# A helical minibinder on ribosomal protein uL24

The binder covers a surface of bacterial large ribosomal subunit protein uL24 where strands and their adjoining loops mix aromatic, aliphatic and charged side chains. It has 79 residues and makes contact mainly through its helices 2 and 4. Nothing here is measured: every structure and outcome is a computed prediction.

Target sequence: MPTKAELKIKGQPKLRLRQGDQVVIIAGKDKGERGFIAKISPTENRAYVLKDNPENPDAPLPLNAVIKHKKARFQGEKSDRIRIPSPIHVSNLMLIDPESGEPTRVGKRKEAGKTVRFAKKSGKTLNDQPNIDKE

Starting binder: MEVEELDEEELREEIEAFLDDDEEIIEFIVDRAEEAGPEELEILARILERIFEEEDDRGMYQIAKWLFEEIREKYEEQQ

The predicted pose of the binder on its target:
């Protein structure tokens, strides 16, 4: 089990998008749709994006869903199709600035010695709420 | 088949082996849900949702909710 010194993690997240960000899809399937990042993989640069579902808020709608065809188990059985979420590469997403509601590219800069994200269009610092508030 | 062992501990162990691969977890959920009958589907849904809640995996919790709703609707509609 590694010690804290061996975990010398300096992994600034490479991604400028984070779980919970509101985003718009700018290319590919569902271009133009808006949603929020439900899961994101910094190692693969891909994210699952869901859209709010006013009719069932407990089950948000996935964007970029793909069709999975259920194999017919016997002759004559109807093929089944189910939509499943499929991840989207982050290069096809843009953050929606929470203040303006407009898509923006995300930059990084230092404030008080810490790297923070900012919306390039408005220049405003984006509030991060990762898992934990440290202080 | 009626005696399906939907053991929470067993499901938890399988998911833990694939924790870092969301695509495989999603495929696992879909495969198990499609093989389940209506009674088993509800038990499976409850167990998996609890597991993701306990792990504070809100994204997978939401994905699972949607998947079970989609599959549940297919059982109820015979189009």
């Amino acid at each position: 089990m590694p010690t804290k010194a061996e975990l010398k993690i300096k992994g600034q997240p490479k991604l400028r998008l984070r779980q919970g960000d509101q985003v718009v899809i700018i290319a590919g399937k569902d271009k133009g749709e808006r949603g929020f990042i439900a899961k994101i993989s910094p190692t693969e640069n891909r994210a699952y994006v869901l859209k709010d579902n006013p009719e069932n808020p407990d089950a948000p709608l996935p964007l970029n869903a793909v069709i999975k065809h259920k194999k017919a188990r016997f002759q004559g059985e109807k093929s089944d199709r189910i939509r499943i979420p499929s991840p989207i590469h982050v290069s096809n997403l843009m953050l929606i600035d929470p203040e303006s509601g407009e898509p923006t590219r995300v930059g990084k800069r230092k404030e008080a010695g810490k790297t923070v994200r900012f919306a390039k269009k408005s220049g405003k610092t984006l509030n991060d709420q990762p898992n934990i508030d440290k202080e | 088949m009626e005696v399906e062992e939907l053991d929470e501990e067993e499901l938890r162990e399988e998911i833990e082996a694939f924790l870092d691969d969301d695509e495989e977890i999603i495929e696992f959920i879909v495969d198990r849900a499609e093989e389940a009958g209506p009674e088993e589907l509800e038990i499976l849904a409850r167990i998996l949702e609890r597991i993701f809640e306990e792990e504070d995996d809100r994204g997978m919790y939401q994905i699972a909710k949607w998947l079970f709703e989609e599959i549940r609707e297919k059982y109820e509609e015979q189009q």

Each candidate adds binder mutations to the reference, which is the best design so far.

## Helix 4 and its flanks

Binder Glu69 only grazes target Asn56. Is binding gained or reduced with E69R? Reduced, by prediction, and the model cannot place the candidate with confidence. So faint an original contact does not explain the loss.

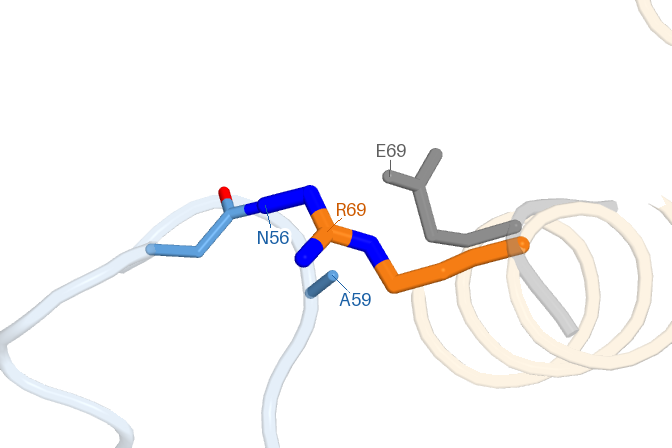
E69R near target Asn56 and Ala59, with the old side chain gray, the new one orange and target residues blue. Dashes in these pictures mark polar contacts in a single prediction; a bond that most other predictions lack is treated as absent in the text.

Binder Trp66 rests on target Leu61, Pro62 and Arg83, and binder Leu67 on target Ile84 and Pro85. What is the verdict on W66F/L67I? Beneficial in the model, so this becomes the reference. Phe66 adds target Pro85 to the old contacts, while Ile67 keeps only Pro85. Binder Glu34 gains a salt bridge to target Lys68, and binder Glu70 a hydrogen bond to the target's Arg83 backbone. The pair may let the helix seat more closely.

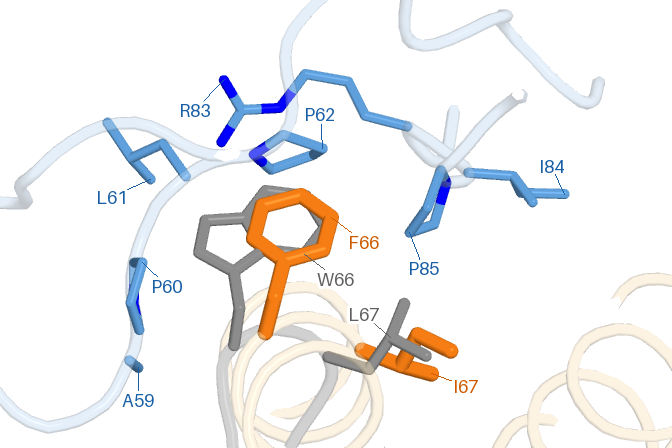
W66F/L67I with target Leu61, Pro62, Arg83, Ile84 and Pro85.

Binder Glu23 and Asp57 form salt bridges with target Arg46 and Lys39 respectively, while binder Glu69 brushes target Asn56. How would a binder carrying E23K/D57N/E69I fare? Likely on par with the reference, which stays. Both bridges go, though Asn57 hydrogen-bonds to target Lys39, and Lys23 and Ile69 scarcely meet the target. Those bridges may be worth little, unless the changes offset one another.

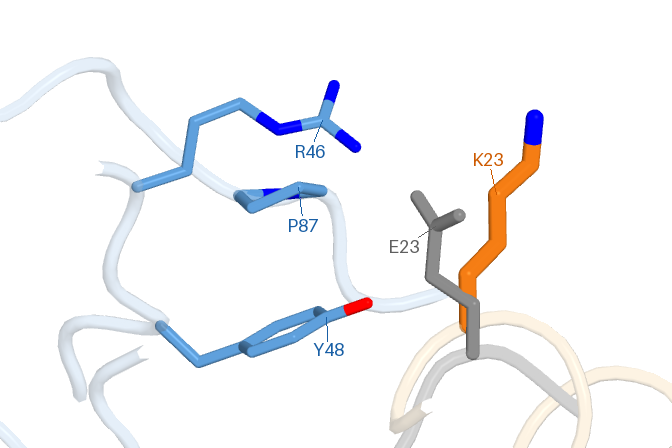
E23K with target Arg46, Tyr48 and Pro87.

## The center of the interface

Binder Ile63 lies against target Tyr48, Leu50 and Pro85, binder Lys65 against target Asp58 and Ala59, and binder Glu69 near target Asn56. Does I63E/K65W/E69N gain or reduce binding? Predicted binding falls sharply, and no reliable complex emerges. Burying a carboxylate in a hydrophobic patch is a plausible cause, but the mutations cannot be separated.

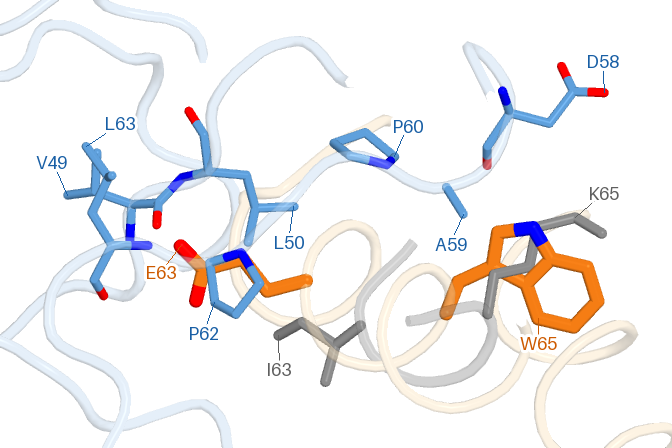
I63E/K65W overlaid on the reference pose, with target Leu50, Asp58, Ala59 and Pro62.

Binder Phe66 contacts target Leu61, Pro62, Arg83 and Pro85. Binder Glu70 touches target Ile82 and holds target Arg83 by a salt bridge and a backbone hydrogen bond. What is the verdict on F66W/E70Q? Detrimental, as computed. Trp66 meets the same partners, while Gln70 keeps the hydrogen bond but loses the bridge and Ile82. Either mutation could be responsible.

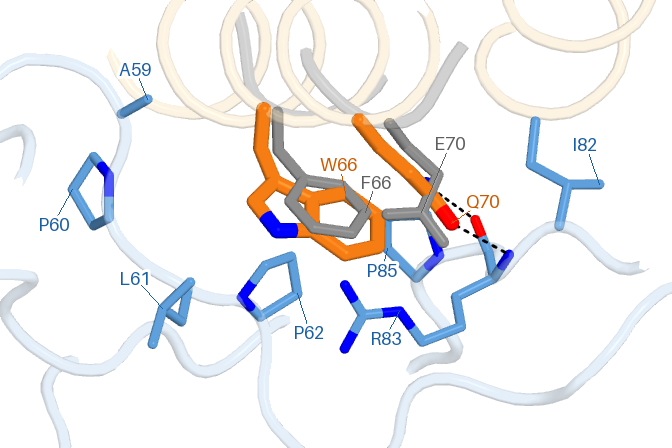
F66W/E70Q with target Leu61, Pro62, Ile82, Arg83 and Pro85.

How would E70Q alone fare, neutralizing the binder residue that pairs with target Arg83? Likely level with the reference, which is retained. Gln70 keeps the backbone hydrogen bond and its packing on target Ile82 and Arg83. The salt bridge therefore looks dispensable, and the previous loss points to the bulkier Trp66, at least in combination with Gln70.

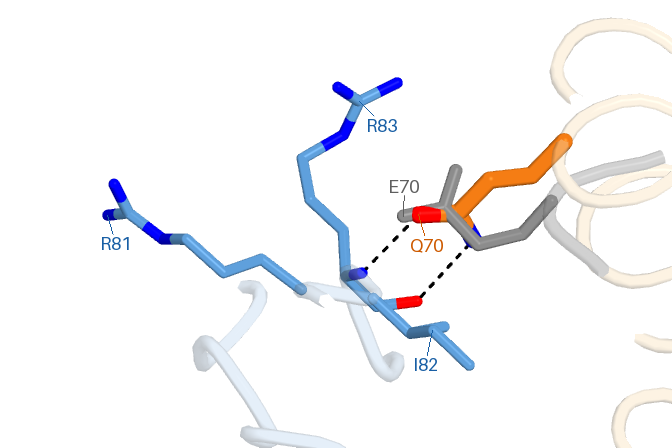
E70Q with target Arg81, Ile82 and Arg83.

Binder Gly59 just skims target Ala38 and Lys39. Is binding gained or reduced with G59V? Greatly reduced, the model predicts, with no dependable placement. Glycine probably permits a close approach that a branched side chain obstructs.

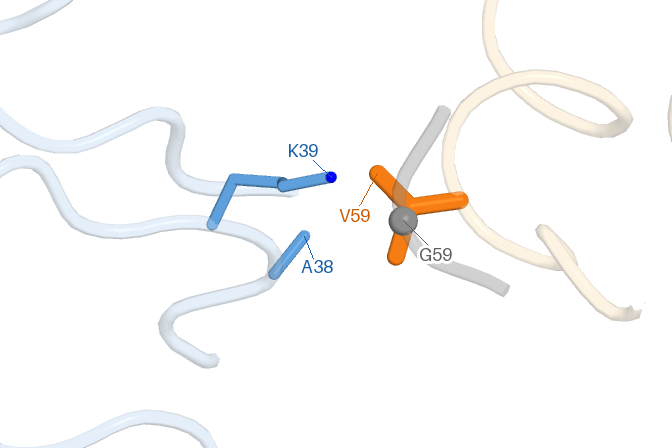
G59V with target Ala38 and Lys39.

Binder Ile63 nestles against target Tyr48, Leu50 and Pro85. And the verdict on I63M? Predicted to be beneficial, making this the new reference. Met63 keeps those partners and reaches target Lys39, while binder Ile26 gains target Pro85. A longer, flexible hydrophobic chain seems to fill this patch better.

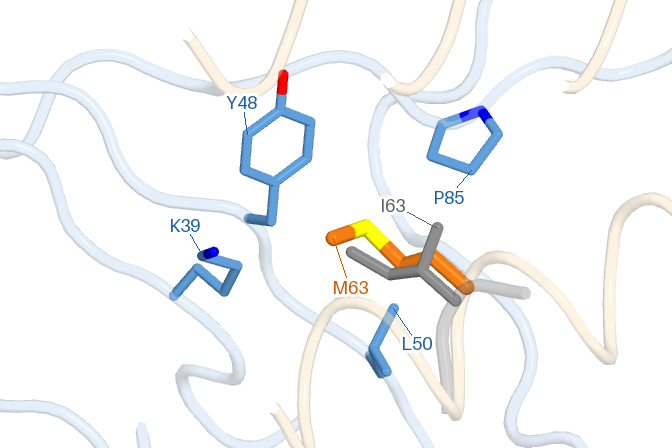
I63M with target Lys39, Tyr48, Leu50 and Pro85.

## The charged rim

Binder Glu23, on helix 2, pairs with target Arg46. Were the binder to carry E23D, how would it fare? Likely as well as the reference, without replacing it. Asp23 preserves the salt bridge and adds a hydrogen bond to target Tyr48, which may gain little in competition with water.

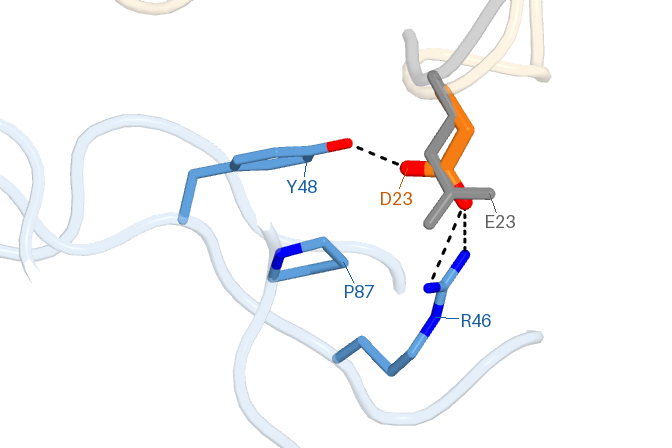
E23D with target Arg46, Tyr48 and Pro87.

Binder Asp31 makes a salt bridge with target Lys68. Does D31M gain or reduce binding? Neither; predicted binding is about the same, and Asp31 stays. Met31 finds no lasting partner, suggesting that the bridge contributes little.

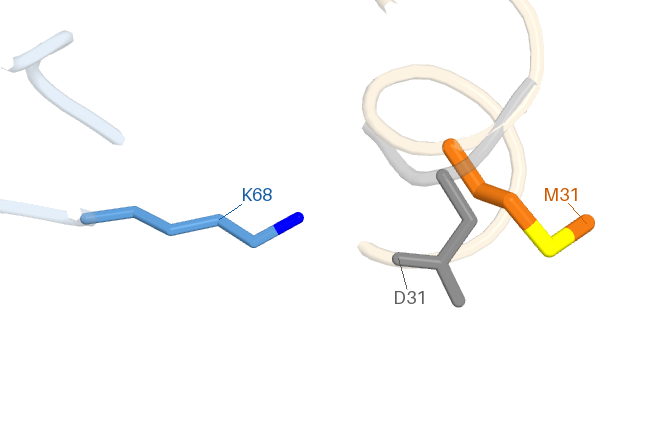
D31M with target Lys68.

Binder Glu70 packs beside target Ile82 and engages both the side chain and backbone of target Arg83. What is the verdict on E70R? Detrimental in the prediction. Arg70 hardly reaches either residue. Since glutamine is tolerated, the likely costs are the lost hydrogen bond and packing, plus a positive charge facing Arg83.

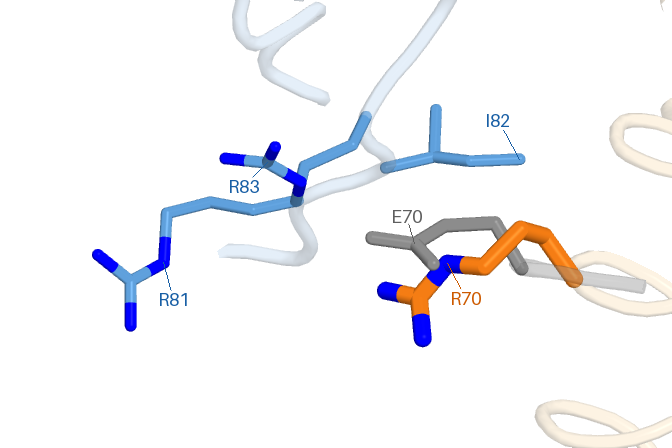
E70R with target Arg81, Ile82 and Arg83.

Binder Lys74 pairs with target Asp80 and hydrogen-bonds to the target's Arg81 backbone, while binder Glu77 has no stable contact. How would K74Q/E77D fare? Likely on par, leaving the reference in place. Gln74 merely leans on Asp80, and Asp77 remains unengaged. The lysine's polar links appear expendable.

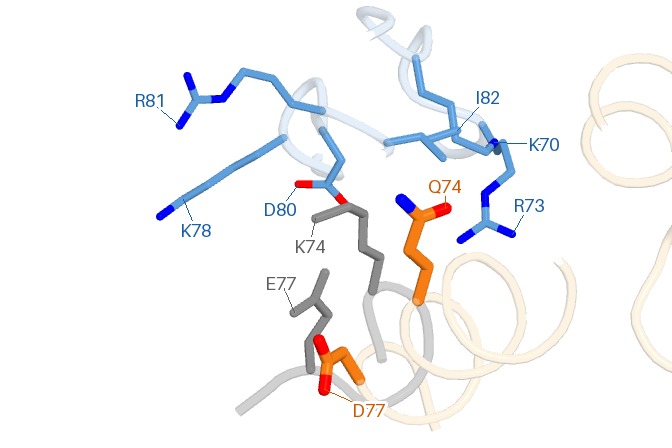
K74Q/E77D with target Asp80, Arg81 and Ile82.

Is binding gained or reduced with E23K alone, which reverses the binder charge paired with target Arg46? Neither, by prediction, so Glu23 stays. Lys23 loses the bridge and only brushes target Tyr48. Tolerance of either charge suggests that this position carries little of the interface.

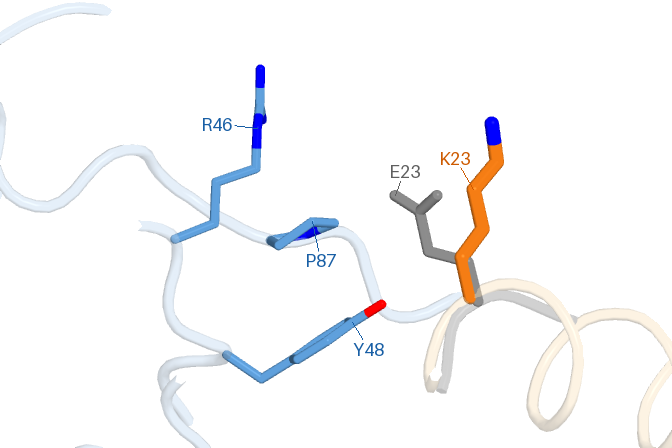
E23K with target Arg46, Tyr48 and Pro87.

## The core and its polar neighbors

Binder Met63 spans target Lys39, Tyr48, Leu50 and Pro85, while binder Glu77 has no regular partner. What is the verdict on M63Q/E77R? Strongly detrimental in the model, which finds no convincing arrangement. A polar amide in the hydrophobic patch is the likelier cause, echoing the Glu63 candidate, though neither change at 63 is tested alone.

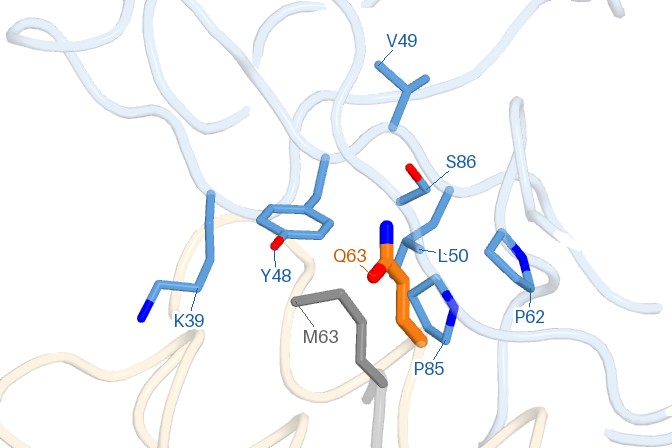
M63Q overlaid on the reference pose, with target Lys39, Tyr48, Leu50 and Pro85.

Binder Asp22 and Asp57 both pair with target Lys39, and Asp22 also touches target Tyr48. Binder Phe66 covers target Leu61, Pro62, Arg83 and Pro85. How would D22N/D57A/F66L fare? Likely far worse than the reference, and its position on the target is uncertain. Removing both acids around Lys39, losing the aromatic ring, or the combination could account for this.

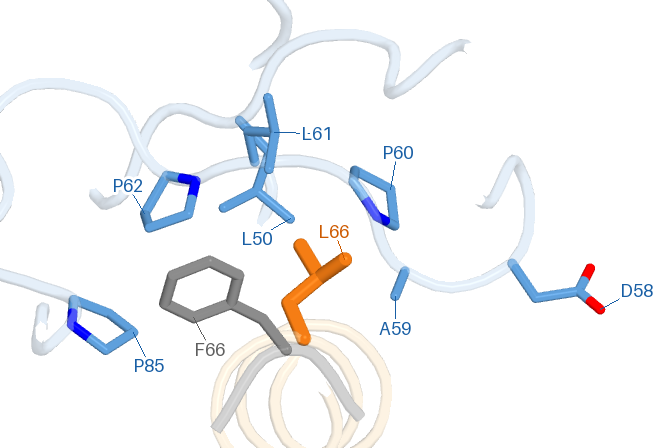
F66L overlaid on the reference pose, with target Leu61, Pro62 and Pro85.

Binder Glu70 grips target Ile82 and Arg83, whereas binder Glu77 sits free of the target. Is binding gained or reduced with E70L/E77Y? Much reduced, as modelled. Leu70 only grazes Arg83, Tyr77 finds no steady partner, and contacts with target Lys39, Lys68 and Asp80 fall away elsewhere. Leucine cannot make the backbone hydrogen bond, which may loosen the interface, although Tyr77 could share the blame.

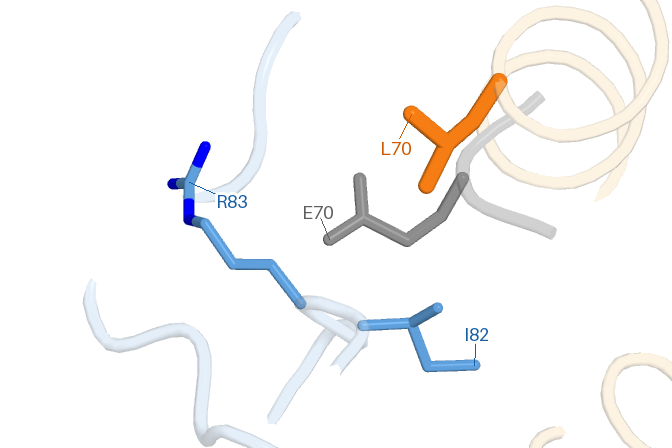
E70L with target Ile82 and Arg83.

## The loops and the outer edge

Binder Glu69 makes only glancing contact with target Asn56. What is the verdict on E69W? Beneficial, by prediction, and it becomes the reference. Trp69 spreads across target Asn53, Glu55, Asn56, Ala59 and Leu61, while binder Phe66 shifts from target Pro85 to Pro60 and binder Met63 lets go of target Lys39. The broad indole ring probably covers loop surface that glutamate and isoleucine hardly reach.

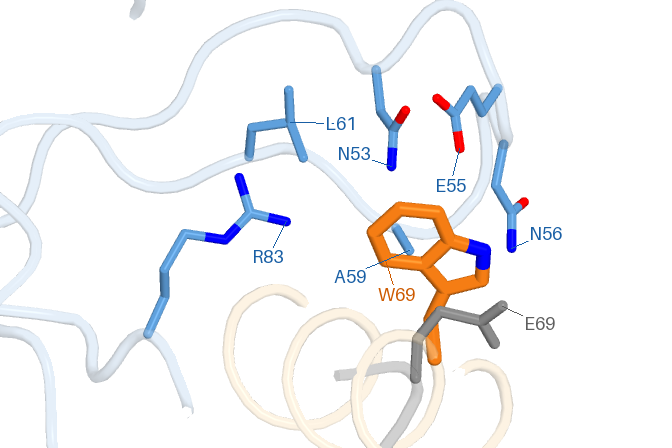
E69W with target Asn53, Glu55, Asn56, Ala59 and Leu61.

Binder Lys65 lies along target Asp58 and Ala59. Were the binder to carry K65R, how would it fare? Likely on par with the reference, so lysine stays. Arg65 forms a salt bridge and a backbone hydrogen bond with Asp58, perhaps only making up for lost packing.

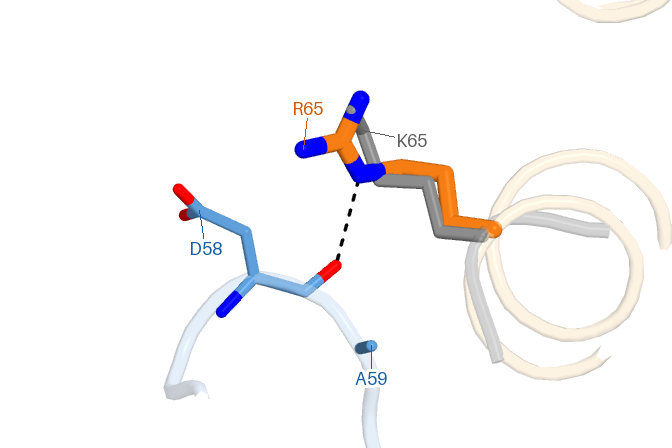
K65R with target Asp58 and Ala59.

Binder Asp20 has no consistent contact. Binder Glu34 pairs with target Lys68 and touches target Lys70 and Ile82, while binder Lys74 meets target Asp80, Ile82 and the Arg81 backbone. Does D20S/E34L/K74L gain or reduce binding? Predicted binding improves, and all three are kept. Ser20 stays unengaged, Leu34 rests on target Lys68, Lys70 and Ile82, and Leu74 on target Ser79, Asp80 and Ile82. Binder Met63 and Phe66 regain target Lys39 and Pro85 respectively. Nonpolar cover over Ile82 and the lysine stems may outweigh the lost polar links, though no single mutation can be credited.

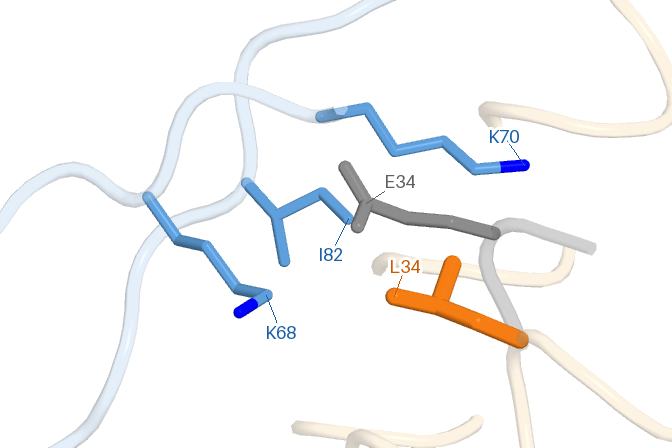
E34L with target Lys68, Lys70 and Ile82.

## The whole interface

The best design carries D20S/E34L/I63M/W66F/L67I/E69W/K74L. It is predicted to bind far better than the start, with a confidently modelled interface.

Final binder: MEVEELDEEELREEIEAFLSDDEEIIEFIVDRALEAGPEELEILARILERIFEEEDDRGMYQMAKFIFWEIRELYEEQQ

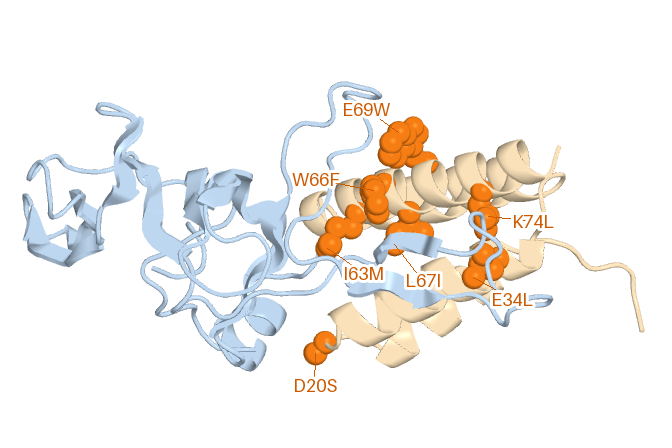
The final complex, with the target pale blue, the binder pale orange and side chains that differ from the start as orange spheres.

What does this target want from a binder? The predictions favor a hydrophobic center on helix 4: Met63 on target Tyr48, Leu50 and Pro85, Phe66 on the target's Pro60–Pro62 stretch, and Trp69 over the loop around target Asn56. Binder position 70 suits glutamate or glutamine, either of which can hydrogen-bond to the target's Arg83 backbone. Leucines at binder positions 34 and 74, flanking target Ile82, are favored as part of a combination.

Salt bridges from binder positions 23, 31 and 65 seem optional, though keeping an acid beside target Lys39 looks prudent. The predictions disfavor valine in place of binder Gly59 and arginine at 69 or 70. On the weaker evidence of combined mutations, they also argue against polar residues at 63, tryptophan or leucine at 66, and leucine at 70.